The target is NHP2-like protein 1: MSEVEVNPKAYPLADAQLTKTLLDLVQQSCNYKQLRKGANEATKTLNRGIAEFIVMAADAEPLEIILHLPLLCEDKNVPYVFVRSKQALGRACGVSRPVIACSITIKEGSQLKPQIQSVQQAIERLLV

The starting binder is a nanobody, numbered sequentially along its chain: QVQLVESGGGMVQPGGSLRLSCAASGFTVYNNLMSWVRRAPGKGPEWVSTIRSRVDKTSYADSVKGRFTISRDNAKNTLYLQMNSLKPEDTALYYCATPLWDDGLREPHWGQGTQVTVSS

Modelled complex:
Amino acid sequence: MSEVEVNPKAYPLADAQLTKTLLDLVQQSCNYKQLRKGANEATKTLNRGIAEFIVMAADAEPLEIILHLPLLCEDKNVPYVFVRSKQALGRACGVSRPVIACSITIKEGSQLKPQIQSVQQAIERLLV
Amino acid sequence: QVQLVESGGGMVQPGGSLRLSCAASGFTVYNNLMSWVRRAPGKGPEWVSTIRSRVDKTSYADSVKGRFTISRDNAKNTLYLQMNSLKPEDTALYYCATPLWDDGLREPHWGQGTQVTVSS
Repeated sequence: MSEVEVNPKAYPLADAQLTKTLLDLVQQSCNYKQLRKGANEATKTLNRGIAEFIVMAADAEPLEIILHLPLLCEDKNVPYVFVRSKQALGRACGVSRPVIACSITIKEGSQLKPQIQSVQQAIERLLV
Repeated sequence: QVQLVESGGGMVQPGGSLRLSCAASGFTVYNNLMSWVRRAPGKGPEWVSTIRSRVDKTSYADSVKGRFTISRDNAKNTLYLQMNSLKPEDTALYYCATPLWDDGLREPHWGQGTQVTVSS
């Protein structure tokens, strides 16, 4: 479904199917202690070189408070994607408040590696 | 002004090889994620391959893995797709594509494409 109410700067935007996959992976990443929650934490993981990919919420108010993240991700060559709802992202992160950004982090030997790689490829497909 | 000009297409027999080129201007290939996308007759666009900015990390659609290789020449600002072991199913119009920033928006850009026809 095309969504005219989503800020066009929230690019790339995951479709419904990818969103479900992303939120499940965020929740698993939290359980495996491979998740950092919040825009400041996401920034730190990017600067430290430990981010696998970044998930952001398109309904952050104002969106501009996280728009440095796409640029930093491109500079650090880290995939990134927006989901529609900060409430849904917060629930996937295991908290009762909205989350506008989070980082899935690198862990050697992670059981999540195949899922992370699959999501990274799916994000690349969205960019075309 | 951003331009992408694909070339190197043609007619080839099954099992043959072609190398496609995508000459870029108005931006640098090295600093941008670059993709190949193809459109077969009567079908929508199909993603083929991607190379990430600044590194040699590549990815491929399952249908082309082991047969196609994406690469770039940063000095010539050109993206390549080496296609080996070509099959009739690879017949398509091939585009290079990149998401570029324009006034705070990131949007895909692509060229006019180069035709690849694989037939006996």

All structures and binding effects described here are computed predictions, not measurements.

Do P to V at position 99, W to Y at 101 and L to F at 105 strengthen predicted binding? In the binder's CDR3 loop, P99 touches target L127, W101 meets target P70, L71 and E74, and L105 rests against target P8 and K9.

Result: No, predicted binding weakens. No reliable pose emerges, and no single replacement can be blamed.

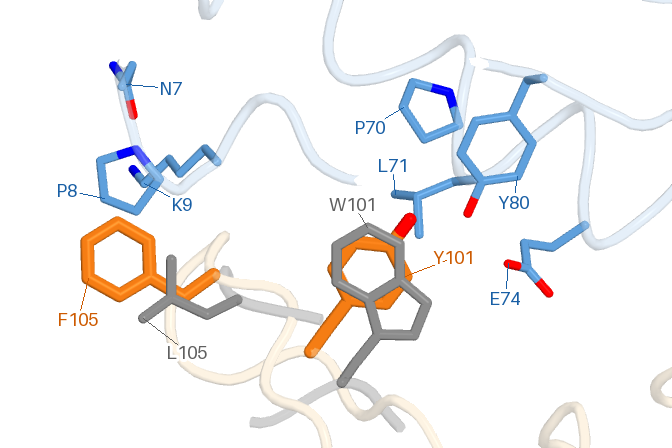
W to Y at position 101 and L to F at 105 near target P8, K9, L71 and E74, with old side chains gray, new ones orange and target residues blue. Here and below, any dashes link polar atoms that lie close in one sampled model; only those that persist from model to model count as bonds in the text.

Does R to N at position 52 make a better predicted binder? In CDR2, R52 touches target N77 and P79 and forms a salt bridge with E124.

Result: No, it is predicted to be far worse, with no dependable pose. Short, neutral asparagine probably cannot replace arginine's reach and charge.

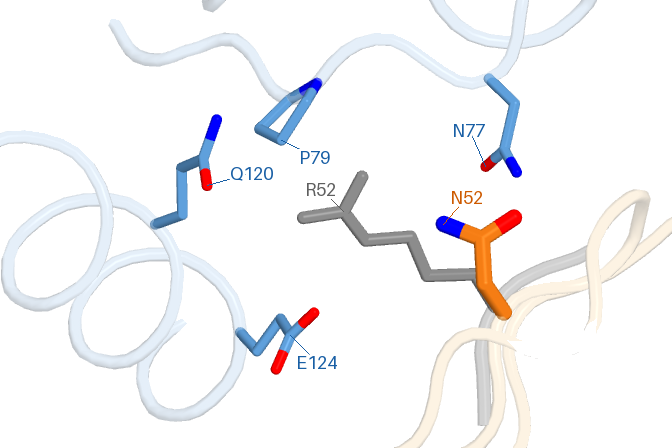
R to N at position 52, overlaid on the earlier pose, near target N77, P79 and E124.

Do R to K at position 54 and P to L at 99 weaken or strengthen predicted binding? Binder R54, in CDR2, grazes target D75, while P99 contacts target L127.

Result: They weaken predicted binding. The mutant's placement is uncertain, so contacts cannot explain why.

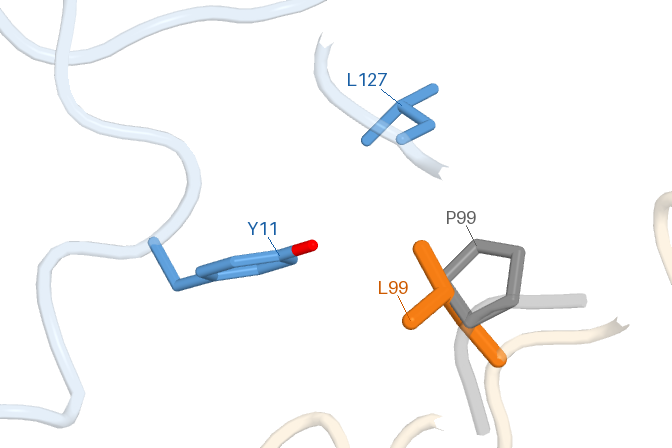
P to L at position 99, near target Y11 and L127.

Is the mutant with R to K at position 52, L to F at 105 and P to L at 108 predicted to bind less well than the best design so far? R52 pairs with target E124, L105 meets target P8 and K9, and CDR3's P108 brushes target Y11 and L127.

Result: Yes, it is predicted to bind less well, and its pose is unclear. Lysine keeps the positive charge, but the three effects cannot be separated.

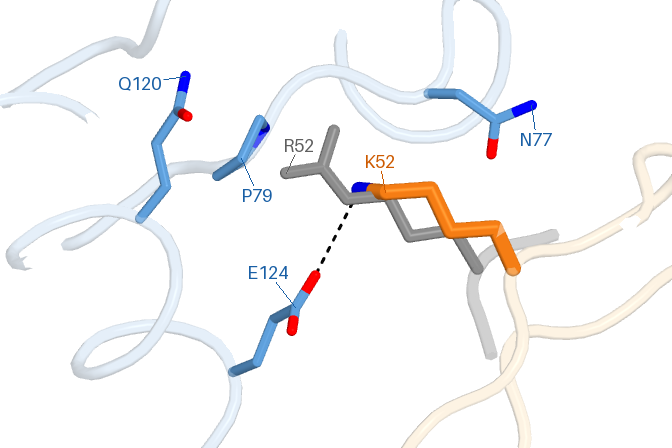
R to K at position 52, near target N77, P79 and E124.

Is W to R at position 101 enhancing, neutral or detrimental for predicted affinity? Binder W101 lies against target P70, L71 and E74, hydrogen bonding to E74.

Result: Enhancing, and the replacement is kept. R101 loses the P70 contact, retains L71 and forms a salt bridge with E74, suggesting that positive charge suits this acidic spot.

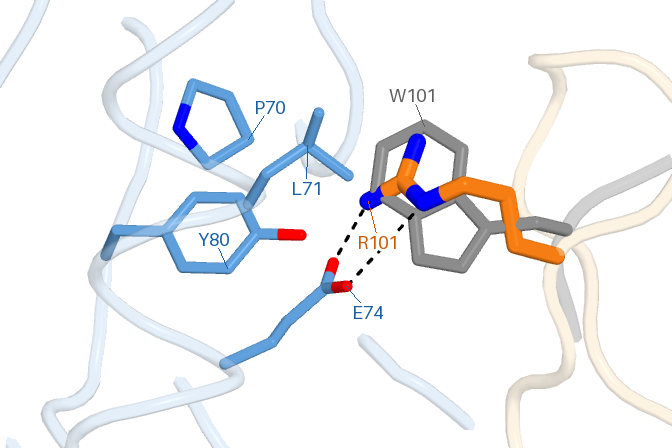
W to R at position 101, near target P70, L71, E74 and Y80.

Does P to L at position 99 alone strengthen predicted binding? Binder P99 sits against target L127.

Result: No, predicted binding gets far weaker, without a reliable pose. Proline's compact, rigid ring may shape CDR3 in a way leucine cannot.

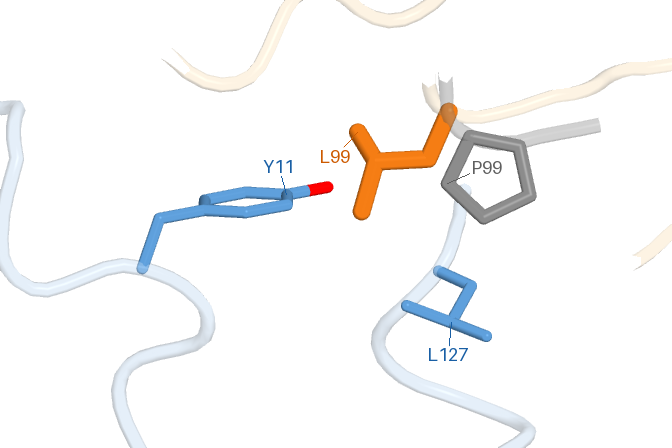
P to L at position 99, beside target Y11 and L127.

Do S to N at position 53 and G to A at 104 make a better predicted binder? S53, in CDR2, has a backbone hydrogen bond to target N77, and G104, in CDR3, skims target K9.

Result: Yes, and both carry forward. Binder N53 and R52 each gain a hydrogen bond to N77, though R52 leaves target P79, and A104 settles its added methyl group near K9. Either replacement could account for the gain.

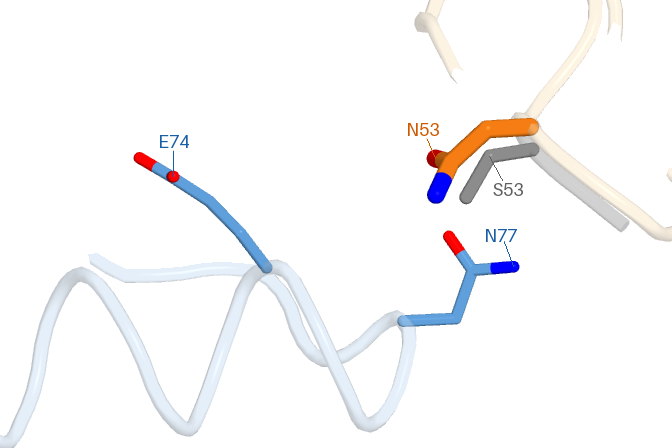
S to N at position 53, near target E74 and N77.

Do R to L at position 54, S to L at 59 and P to R at 99 weaken or strengthen predicted binding? R54 now hydrogen bonds to the backbone of target E74 and D75, CDR2's S59 hydrogen bonds to target E124, and P99 touches target L127.

Result: They greatly weaken predicted binding, leaving the pose uncertain. Leucine side chains cannot make those hydrogen bonds, which may compound the loss of proline.

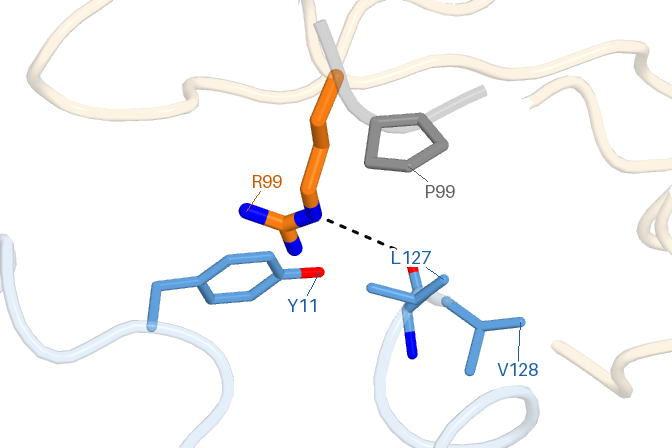
P to R at position 99, near target Y11, L127 and V128.

Is the mutant with N to S at position 53, V to D at 55 and L to R at 105 expected to bind less well than the best design so far? N53 hydrogen bonds to target N77, nearby V55 grazes it, and L105 contacts target P8 and K9.

Result: Yes, it is predicted to bind far less well. With no trustworthy pose, this mutant alone cannot reveal the cause.

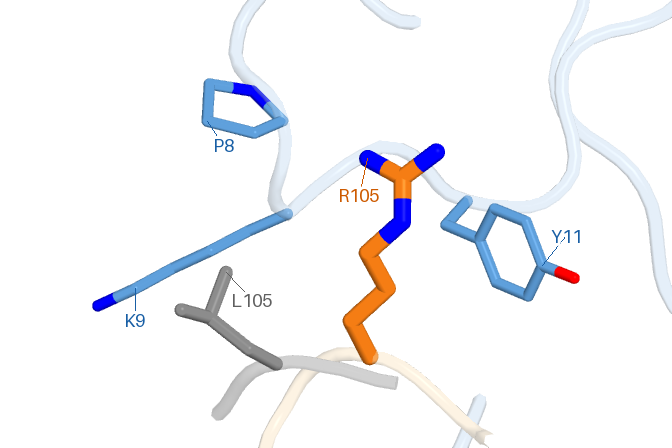
L to R at position 105, near target P8, K9 and Y11.

Is L to R at position 105 alone enhancing, neutral or detrimental for predicted affinity? The binder's leucine rests on target P8 and K9.

Result: Strongly detrimental, with no settled pose. Leucine probably suits the nonpolar ring of P8 and the hydrocarbon stem of K9, whereas arginine brings a like charge near that lysine.

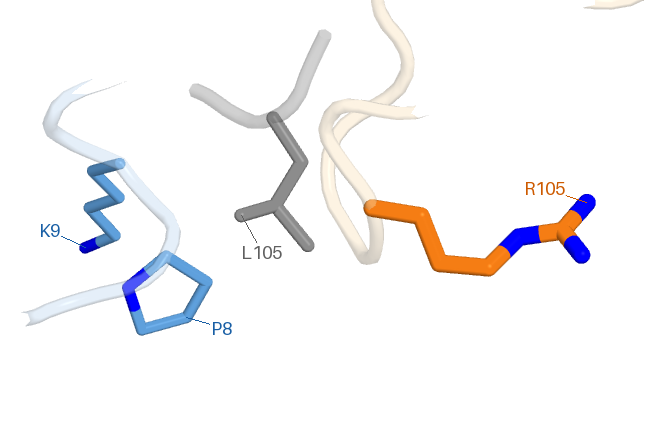
L to R at position 105, overlaid on the earlier pose, near target P8 and K9.

Do V to D at position 55, D to E at 102 and L to R at 105 strengthen predicted binding? V55 brushes target N77, CDR3's D102 has no lasting target contact, and L105 meets target P8 and K9.

Result: No, predicted binding weakens. Binder D55 hydrogen bonds to N77 while R52 loses such a bond, R106 gains target L127, and E102 stays unengaged. R105 keeps P8 but loses K9, plausibly outweighing the gains.

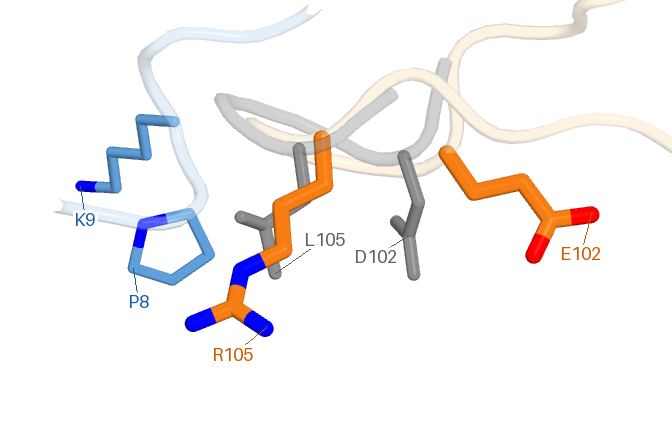
L to R at position 105 and D to E at 102, with target P8 and K9.

Do R to D at position 52, N to G at 53 and R to G at 106 make a better predicted binder? R52 and N53 hydrogen bond to target N77, and R52 pairs with target E124. CDR3's R106 touches target Y11, forms a salt bridge with E74 and hydrogen bonds to Y80.

Result: No, the mutant is predicted to be far worse and lacks a reliable pose. The glycines remove contacting side chains, and aspartate may repel E124.

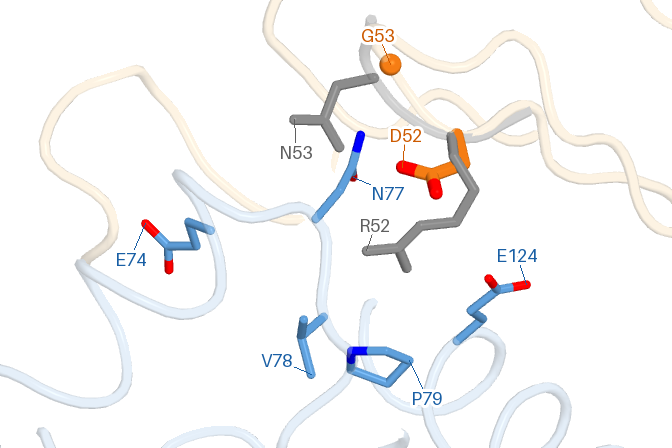
R to D at position 52 and N to G at 53, overlaid on the earlier pose, near target N77 and E124.

Do N to S at position 53, V to D at 55 and E to K at 107 weaken or strengthen predicted binding? N53 hydrogen bonds to target N77, V55 skims it, and CDR3's E107 grazes target Y11.

Result: They strengthen predicted binding, and all are kept. Binder S53 preserves the hydrogen bonding to N77, D55 adds to it, and R52 gives some up. K107 still only grazes Y11, while binder P108 gains target V128. No replacement earns sole credit, but the first two fare badly alongside R105, again implicating that arginine.

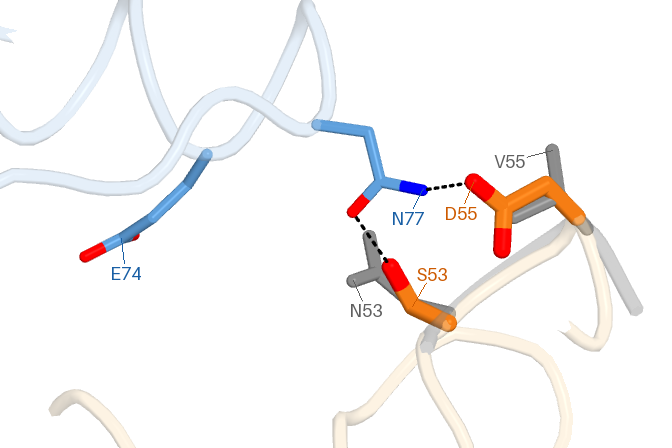
N to S at position 53 and V to D at 55, near target E74 and N77.

Is the mutant with R to N at position 52, R to F at 54 and L to I at 105 predicted to bind less well than the best design so far? R52 touches target E124 and hydrogen bonds to the N77 backbone, R54 bonds to the target backbone at E74 and D75, and L105 meets target P8 and K9.

Result: Yes, it is predicted to bind far less well, with its placement unresolved. Losing the arginines' hydrogen bonds likely contributes.

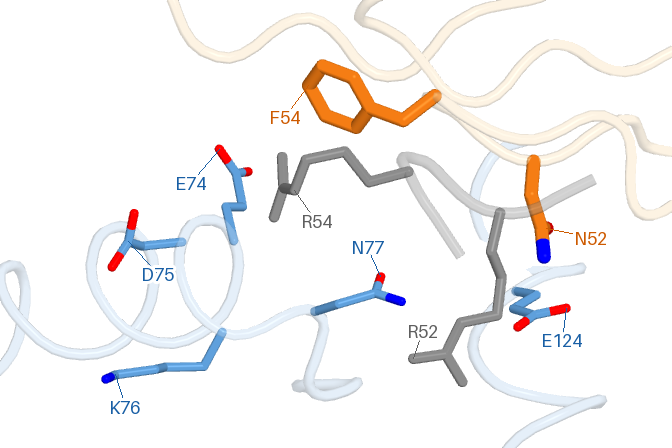
R to F at position 54 and R to N at 52, near target E74, D75, N77 and E124.

Are R to M at position 106, K to I at 107 and P to F at 108 together enhancing, neutral or detrimental for predicted affinity? R106 engages target Y11, E74 and Y80, K107 brushes target Y11, and P108 lies against target Y11 and V128.

Result: Strongly detrimental, with no clear pose. Methionine cannot reproduce the salt bridge to E74, though the other replacements may also matter.

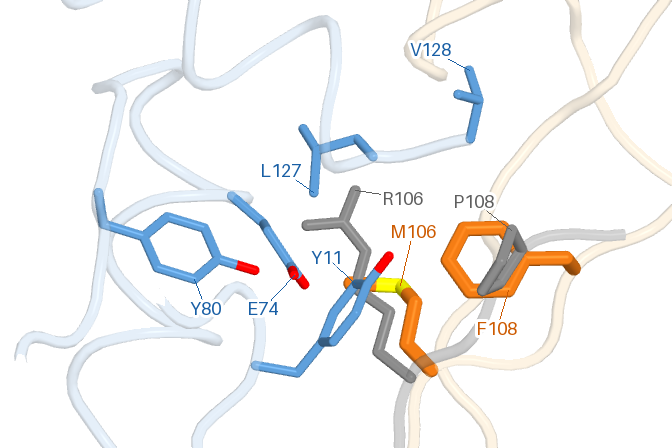
R to M at position 106 and P to F at 108, near target Y11, E74, Y80 and V128.

Do D to G at position 55 and P to L at 99 strengthen predicted binding? D55 hydrogen bonds to target N77, and P99 contacts target L127.

Result: No, predicted binding gets far weaker, and the pose is uncertain. Leucine at 99, damaging on its own earlier, may be explanation enough.

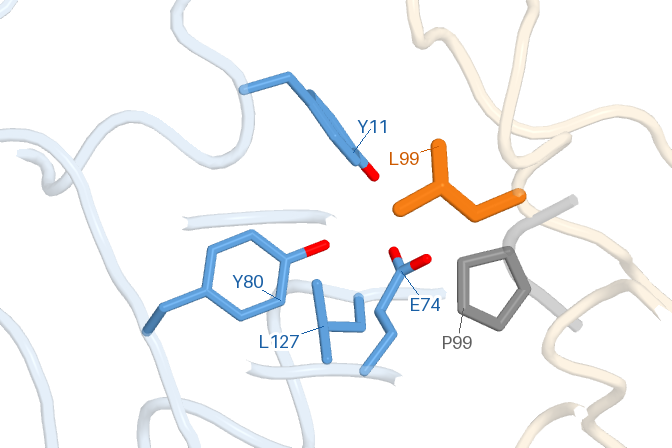
P to L at position 99, with target Y11, E74, Y80 and L127.

The best design overall carries V to D at position 55, W to R at 101, G to A at 104 and E to K at 107. It has a confidently modelled interface and is predicted to bind far better than the start: QVQLVESGGGMVQPGGSLRLSCAASGFTVYNNLMSWVRRAPGKGPEWVSTIRSRDDKTSYADSVKGRFTISRDNAKNTLYLQMNSLKPEDTALYYCATPLRDDALRKPHWGQGTQVTVSS

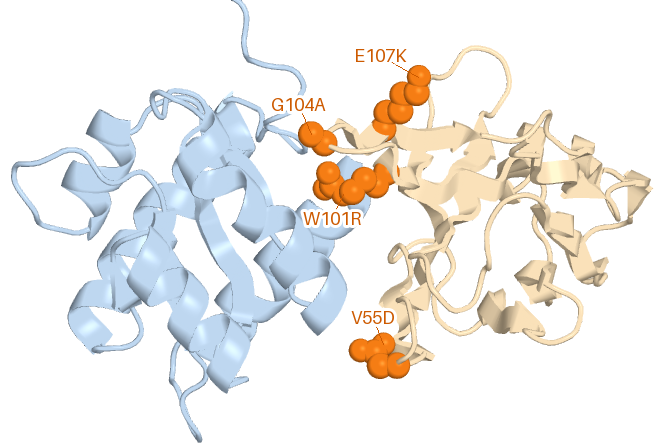
The final complex, with the target pale blue, the binder pale orange and side chains that differ from the start as orange spheres.

Against this target, the predictions favor binder arginines at 101 and 106 to pair with target E74 and hydrogen bond to Y80. They also favor a polar CDR2, with R52 reaching target N77 and E124, R54 bonding to the target backbone at E74 and D75, and serine or asparagine at 53 engaging N77. Binder D55, A104 and K107 belong to improved designs, though none is tested alone.

Elsewhere they favor nonpolar contacts: P99 on target L127, L105 on target P8 and K9, and P108 on target Y11 and V128. The framework's V37 and W47, never varied, add contacts with the target's C-terminal end. The clearest things to avoid are asparagine at 52, leucine at 99 and arginine at 105, each of which alone sharply weakens predicted binding.